Engineer: The target is bacterial ribosome recycling factor: MTEERRHQLVKQVSEKVEEARIAMRNIRQDALKDAKRMKDNKELSEDDLKRVEKEIDGLMSKMQAQIDEAFKAKEKDVLTV

The starting antibody Fv, numbered sequentially along its heavy (H:) and light (L:) chains, is: VH: QVQLVQSGAEVKKPGASVKVSCKASGYTFTKYEMNWVRQAPGQGLEWMGLIYAKIGRTNYAQKLQGRVTMTTDTSTSTAYMELRSLRSDDTAVYYCARLSPLGIGNYWGQGTLVTVSS VL: DIQMTQSPSSLSASVGDRVTITCKASQNINKYLGWYQQKPGKAPKRLIYSAYSLASGVPSRFSGSGSGTEFTLTISNLQPEDFATYYCQQDFFPPLTFGQGTKLEIK

This is the structural model for those sequences.
């Protein structure tokens, strides 16, 4: 693999990681906003809101780990040629 | 090469607004978030917020909610940070920064000094 | 919001020394912590990402460790150019908060 091709692959992978993390953050922001609205409308208690927020962050942490693993695997492939 | 070039220093009076620009080059502007970070004289770094350039989605530090607006112009690859109702403790150097994770490039503008004095 | 607390706030050391700076997060941030160096009049420079990974071009005398809520930056064989202010920053979720900083001064 040429050095030029390696740089192109790193750039492409970097952009995909950014897009994935941004999509994750947008979903999290929307979910938290919806949960807050439901608490303000008394569809959730304050304790329910805290529980939902914890569950959302737990799910996001799992997704972030999956993105990290995918990036690490692809970076290794680029470097082993 | 990635560059972030900011607008020049500004002097403002309390109650005024300031709008700092940050022109990006060397990367696909719409694929990354732009962060704004400020630093008062002799003080530490304070994260102000970020904007995702593609759709204009923002996330602001709670302390600044209601006073800050971050925008972009994707046709010129430029990010903007506007701070309203200025106070003397808003005197700081304001940085734009691309703060990407996982060893992906981390880039800072040169900083813009905003001085708020009566 | 996640609060980041650094210690010490300042320290003095000599060239050749080994120094450590700690950072404590108010909640579990896994490994999503960066270390930054800042010299007067300059923008910060990232030294460490993901708690322990060295950024490109950063000397190997810098190292990071920790996970969860407690993290350490170690500078071995301190050089004259290492006298600066150091910040941790969490990048787990916005707000992407910084520690208050640690000023490293020459003795």
């Amino acid at each position: 693999m040429t050095e030029e091709r390696r740089h192109q692959l790193v750039k492409q992978v970097s952009e995909k990681v950014e897009e994935a993390r941004i999509a994750m953050r947008n979903i999290r922001q929307d979910a938290l906003k919806d949960a807050k609205r439901m608490k303000d409308n008394k569809e959730l208690s304050e304790d329910d809101l805290k529980r939902v927020e914890k569950e959302i962050d737990g799910l996001m942490s799992k997704m972030q780990a999956q993105i990290d693993e995918a990036f690490k695997a692809k970076e290794k492939d680029v470097l082993t040629v | 090469q990635v560059q972030l070039v900011q607008s020049g220093a500004e002097v403002k009076k309390p109650g005024a607004s300031v709008k700092v620009s940050c022109k990006a080059s060397g990367y696909t502007f719409t694929k990354y978030e732009m962060n704004w970070v400020r630093q008062a004289p002799g003080q530490g770094l304070e994260w102000m917020g970020l904007i995702y350039a593609k759709i204009g989605r923002t996330n602001y530090a709670q302390k600044l909610q209601g006073r800050v607006t971050m925008t972009t112009d994707t046709s010129t690859s430029t990010a903007y940070m506007e701070l309203r109702s200025l106070r003397s403790d808003d005197t700081a150097v304001y940085y734009c920064a691309r703060l990407s994770p996982l060893g992906i490039g981390n880039y800072w503008g040169q900083g813009t000094l905003v001085t708020v004095s009566s | 919001d996640i609060q980041m607390t650094q210690s010490p706030s300042s320290l003095s050391a000599s060239v050749g020394d080994r120094v450590t700076i700690t950072c404590k997060a108010s909640q579990n941030i896994n490994k999503y912590l960066g270390w930054y160096q800042q010299k007067p009049g300059k923008a910060p420079k990232r030294l460490i990402y993901s708690a322990y990974s060295l950024a490109s071009g950063v000397p190997s005398r810098f190292s990071g460790s920790g996970s969860g809520t407690e993290f350490t930056l170690t500078i071995s064989n301190l050089q004259p150019e290492d006298f600066a202010t150091y910040y941790c920053q969490q990048d787990f979720f916005p707000p992407l908060t910084f520690g208050q900083g640690t000023k490293l001064e020459i003795k």

Analyst: Every structure and outcome here reflects a prediction model's reading of the interface, not a laboratory measurement.

Engineer: What does H:P101Q, in CDR-H3, do?

Analyst: Predicted affinity rises, and this mutant becomes the reference. H:Pro101 rests against target Arg21; glutamine keeps that contact and adds hydrogen bonds to target Arg21 and Gln64. A polar residue seems to suit these neighbors better than proline, even though H:Thr28 and H:Ile104 lose contacts elsewhere.

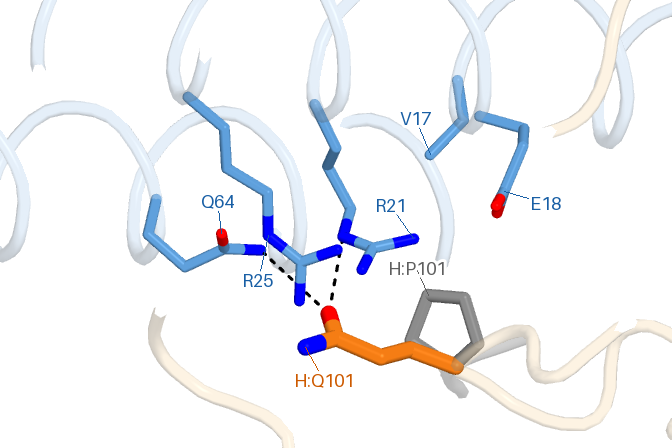
H:P101Q, with the old side chain gray, the new one orange, and target residues including Arg21 and Gln64 blue. Only one of the repeated predictions is pictured each time, with dashes for its possible hydrogen bonds; some don't hold up in repeat predictions, and the text doesn't count them.

Engineer: And H:E33R, in CDR-H1?

Analyst: It is far less likely to bind, by the model, so the reference stays. H:Glu33 lies against target Ile22 and forms a salt bridge with target Arg25. The mutant cannot be placed reliably, so its contacts are unknown, but the reversal probably turns attraction to Arg25 into repulsion.

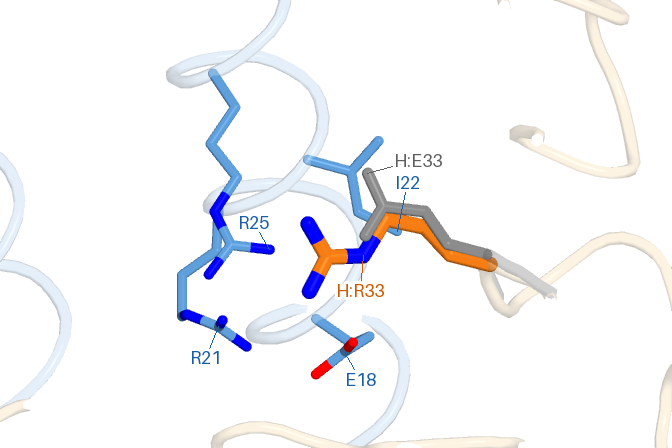
H:E33R overlaid on the reference pose, near target Ile22 and Arg25.

Engineer: What about H:L102R together with L:F92L, in CDR-L3?

Analyst: The pair gives a better predicted binder and is carried forward. H:Leu102 touches target Asp68 and Phe71; arginine still meets the aromatic ring while forming a salt bridge with the aspartate. L:Leu92 retains the phenylalanine's contact with target Gln64, but loses those with Ser61 and Arg25. The new charge pair is a plausible cause, though neither mutation is tested alone.

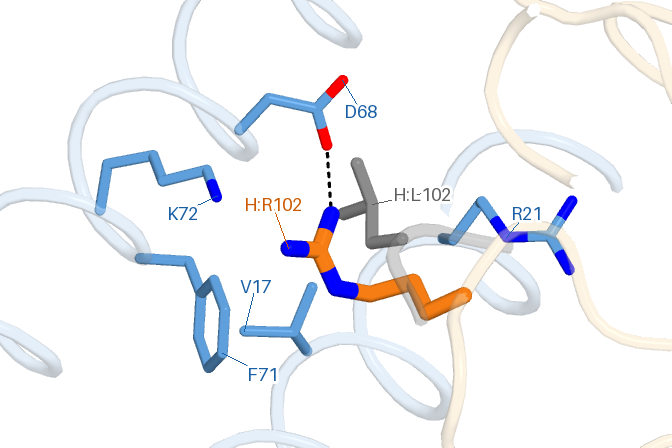
H:L102R beside target Asp68 and Phe71.

Engineer: How does H:R57P fare in CDR-H2?

Analyst: Predicted affinity falls, and arginine stays. H:Arg57 hydrogen-bonds to target Asn26, lies along Gln29 and forms a salt bridge with Asp30. Proline merely touches Asn26, and H:Asn59 also loses contact with Gln29. This patch appears to need the reach and charge that proline lacks.

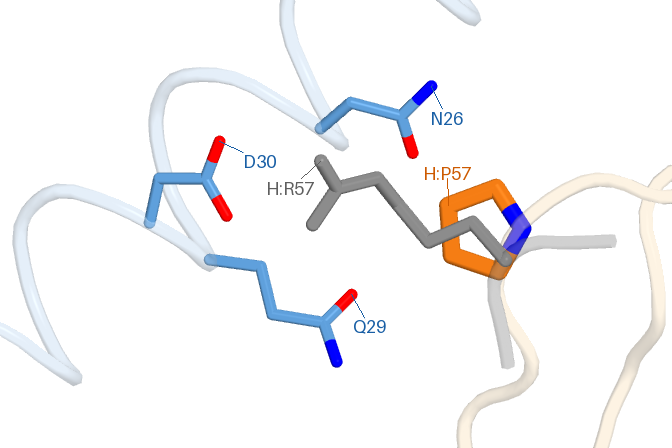
H:R57P with target Asn26, Gln29 and Asp30.

Engineer: Back in CDR-H3, what happens with H:Q101S?

Analyst: It is predicted to be neutral, so the reference keeps glutamine. Serine gives up the hydrogen bonds to target Arg21 and Gln64 but makes one to Glu18, while the L:Leu92 backbone picks up Gln64. The new bonds may compensate for the old.

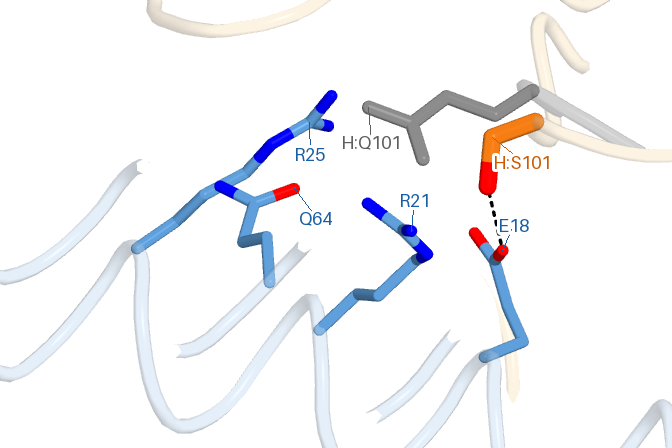
H:Q101S among target Glu18, Arg21 and Gln64.

Engineer: And threonine there, H:Q101T?

Analyst: Predicted affinity holds about level, and glutamine again stays. Threonine preserves the packing and hydrogen bond with target Arg21 but loses the bond to Gln64. Since glutamine, serine and threonine perform alike, the earlier gain probably comes from having a polar residue in place of proline, whichever partner it finds.

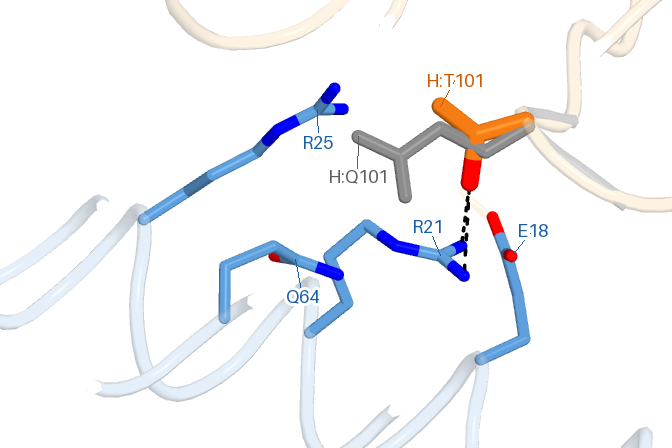
H:Q101T near target Arg21 and Gln64.

Engineer: What comes of combining H:S100E and H:I104L in that loop?

Analyst: The model finds this mutant about as likely to bind, and neither mutation is kept. H:Ser100 only grazes target Glu18 and Arg21; glutamate presses against Glu18, bringing like charges together. H:Leu104 keeps isoleucine's contacts with target Ser14 and Glu18 and adds Glu15. Extra packing might offset repulsion, or both changes might matter little.

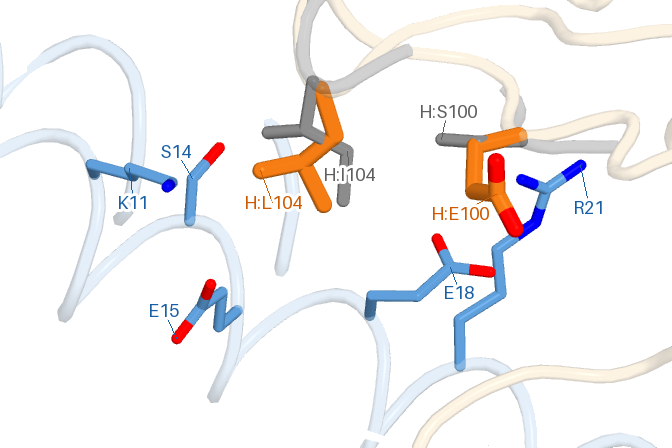
H:S100E and H:I104L with target Ser14, Glu15, Glu18 and Arg21.

Engineer: How about L:Y32L, in CDR-L1?

Analyst: The predicted effect is neutral, leaving the reference unchanged. L:Tyr32 sits against target Gln64 and Asp68 and hydrogen-bonds to the latter. Leucine holds only Gln64, while contacts appear elsewhere, including a salt bridge from L:Asp91 to target Arg25. The tyrosine's ring and hydroxyl therefore look replaceable.

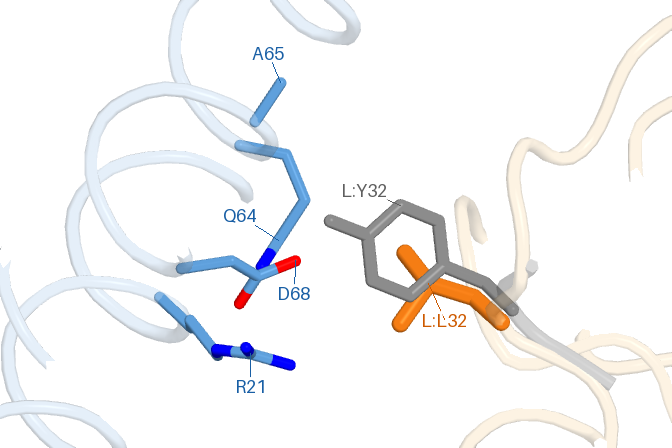
L:Y32L beside target Gln64 and Asp68.

Engineer: What does H:T58N do in CDR-H2?

Analyst: Predicted affinity hardly moves, so threonine remains. Both residues hydrogen-bond to target Gln29 through the backbone, which probably explains why exchanging the side chain matters so little.

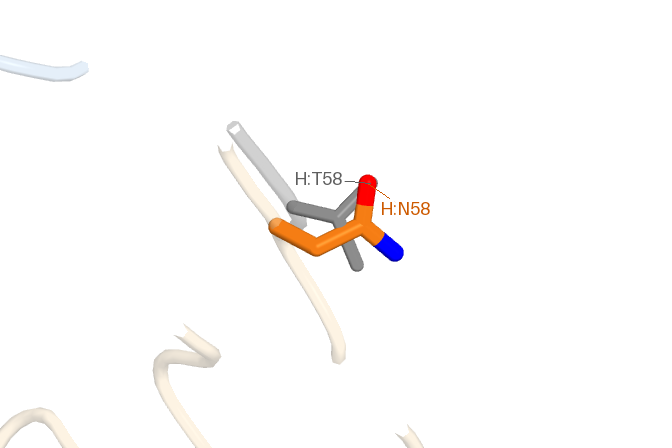
H:T58N, with no target residue near enough to be drawn.

Engineer: And L:K31N, in CDR-L1?

Analyst: It is a comparable predicted binder and is not adopted. L:Lys31 only brushes target Asp68, and asparagine finds no lasting partner. There seems to be little interaction here to lose.

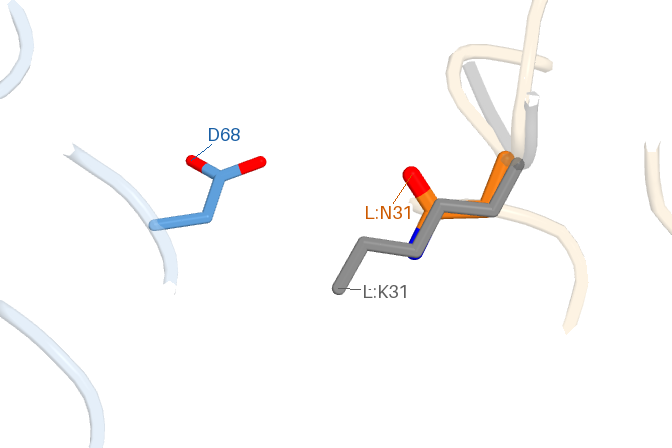
L:K31N with target Asp68.

Engineer: What is the outcome for H:N59T, in CDR-H2?

Analyst: This mutation is predicted to be neutral, and asparagine stays. H:Asn59 leans on target Gln29, whereas threonine hydrogen-bonds to it. Either small polar residue appears adequate beside that amide.

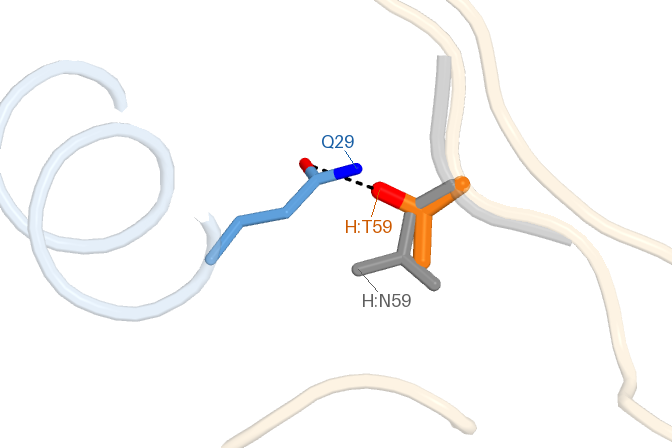
H:N59T next to target Gln29.

Engineer: What about H:R57E in the same loop?

Analyst: That makes a poorer predicted binder, so it is dropped. Glutamate hydrogen-bonds to target Gln29, but loses arginine's contacts with Asn26 and puts a negative charge beside Asp30, the former salt-bridge partner. Proline and glutamate both remove that bridge and the Asn26 hydrogen bond, suggesting that these interactions matter.

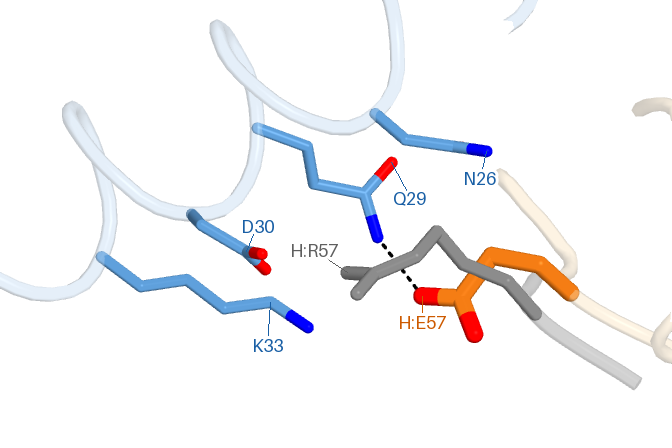
H:R57E among target Asn26, Gln29, Asp30 and Lys33.

Engineer: How does L:L92D fare in CDR-L3?

Analyst: It is predicted to be deleterious, and leucine is retained. Aspartate replaces packing against target Gln64 with a hydrogen bond. Polar contacts appear nearby, but L:Tyr32 no longer rests on target Asp68, nor L:Phe93 on target Asp57. The lost packing may outweigh the new bonds, especially as a carboxylate is costly to remove from water.

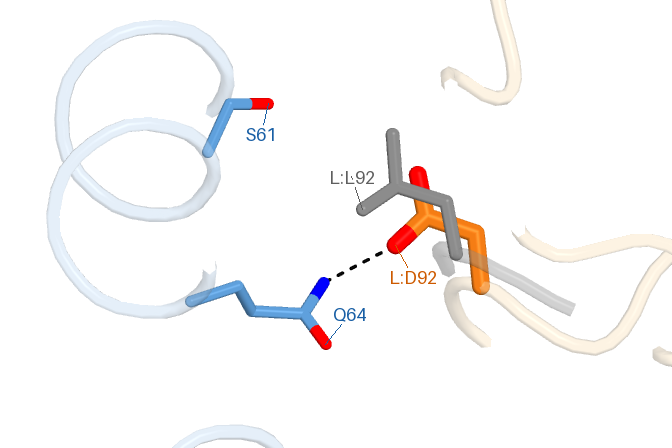
L:L92D beside target Ser61 and Gln64.

Engineer: And aspartate in CDR-L1, with L:Y32D?

Analyst: Predicted affinity rises, making this the reference. The tyrosine's contacts with target Gln64 and Asp68 give way to a salt bridge with target Arg21, although Asp68 is now a nearby like charge. L:Asn30 also gains a hydrogen bond to the target's Ser61 backbone, and the L:Leu92 backbone gains one to target Arg25. Because leucine here is neutral, the benefit probably comes from the charge pair or these accompanying shifts, beyond simply removing the ring.

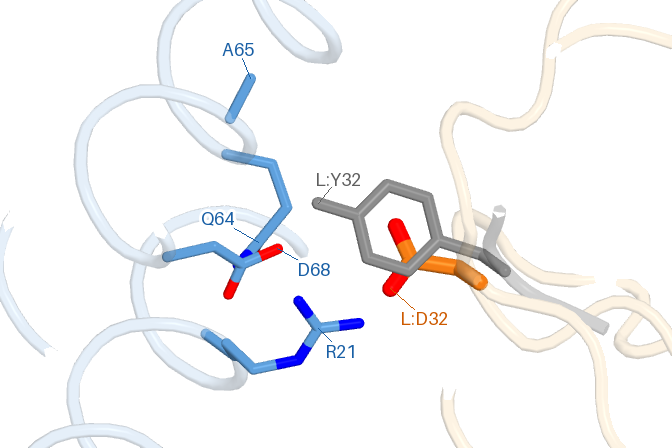
L:Y32D with target Arg21, Gln64 and Asp68.

Engineer: What happens with H:Q101W and L:F93E, one in each CDR3?

Analyst: Predicted affinity falls sharply, and both are discarded. Tryptophan spreads across target Val17, Arg21 and Gln64 and makes a backbone hydrogen bond to Glu18, but loses glutamine's bond to Arg21. L:Glu93 gains a salt bridge with target Arg28 while giving up phenylalanine's contacts with Asp57, Met60 and Ser61. Bulk at a polar site, lost aromatic packing or both could be responsible; this mutant cannot separate them.

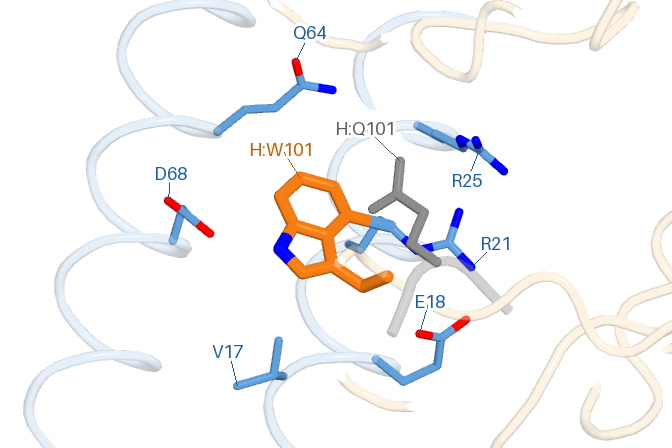
H:Q101W among target Val17, Glu18, Arg21 and Gln64.

Engineer: Which design is best overall?

Analyst: The one carrying H:P101Q, H:L102R, L:F92L and L:Y32D. It is a far better predicted binder than the start, with a confidently modelled interface. Its sequence is: VH: QVQLVQSGAEVKKPGASVKVSCKASGYTFTKYEMNWVRQAPGQGLEWMGLIYAKIGRTNYAQKLQGRVTMTTDTSTSTAYMELRSLRSDDTAVYYCARLSQRGIGNYWGQGTLVTVSS VL: DIQMTQSPSSLSASVGDRVTITCKASQNINKDLGWYQQKPGKAPKRLIYSAYSLASGVPSRFSGSGSGTEFTLTISNLQPEDFATYYCQQDLFPPLTFGQGTKLEIK

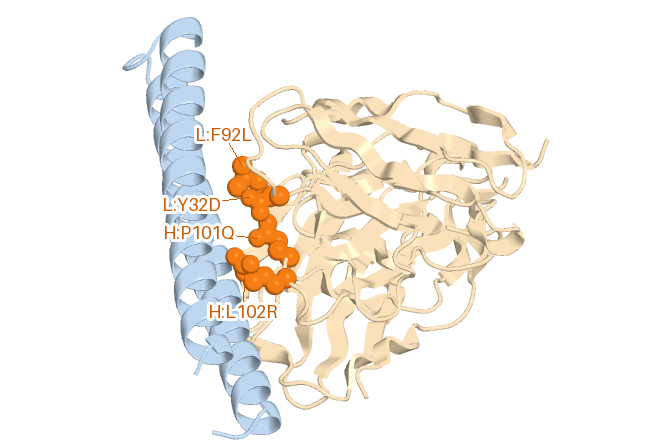
The final complex, with the target pale blue, the binder pale orange and side chains that differ from the start as orange spheres.

Engineer: So what does this target want from a binder?

Analyst: The predictions favor matching the charges along its helices locally. Acidic H:Glu33 and L:Asp32 meet target Arg25 and Arg21, respectively, while H:Arg57 and H:Arg102 meet target Asp30 and Asp68. H:101 suits a small or medium polar residue, with glutamine, serine and threonine about equal.

Nonpolar side chains accompany those pairs: L:Phe93 across target Arg28, Asp57, Met60 and Ser61, L:Leu92 against target Gln64, and isoleucine or leucine at H:104 beside target Ser14 and Glu18. H:Tyr52 covers target Ile22, though no mutant tests it. H:58, H:59 and L:31 tolerate the polar replacements tried.

The predictions argue against reversing the charge at H:33 or H:57, proline at H:57 or H:101, aspartate at L:92, and H:Trp101 combined with L:Glu93. A new hydrogen bond or salt bridge needs weighing against the packing it displaces.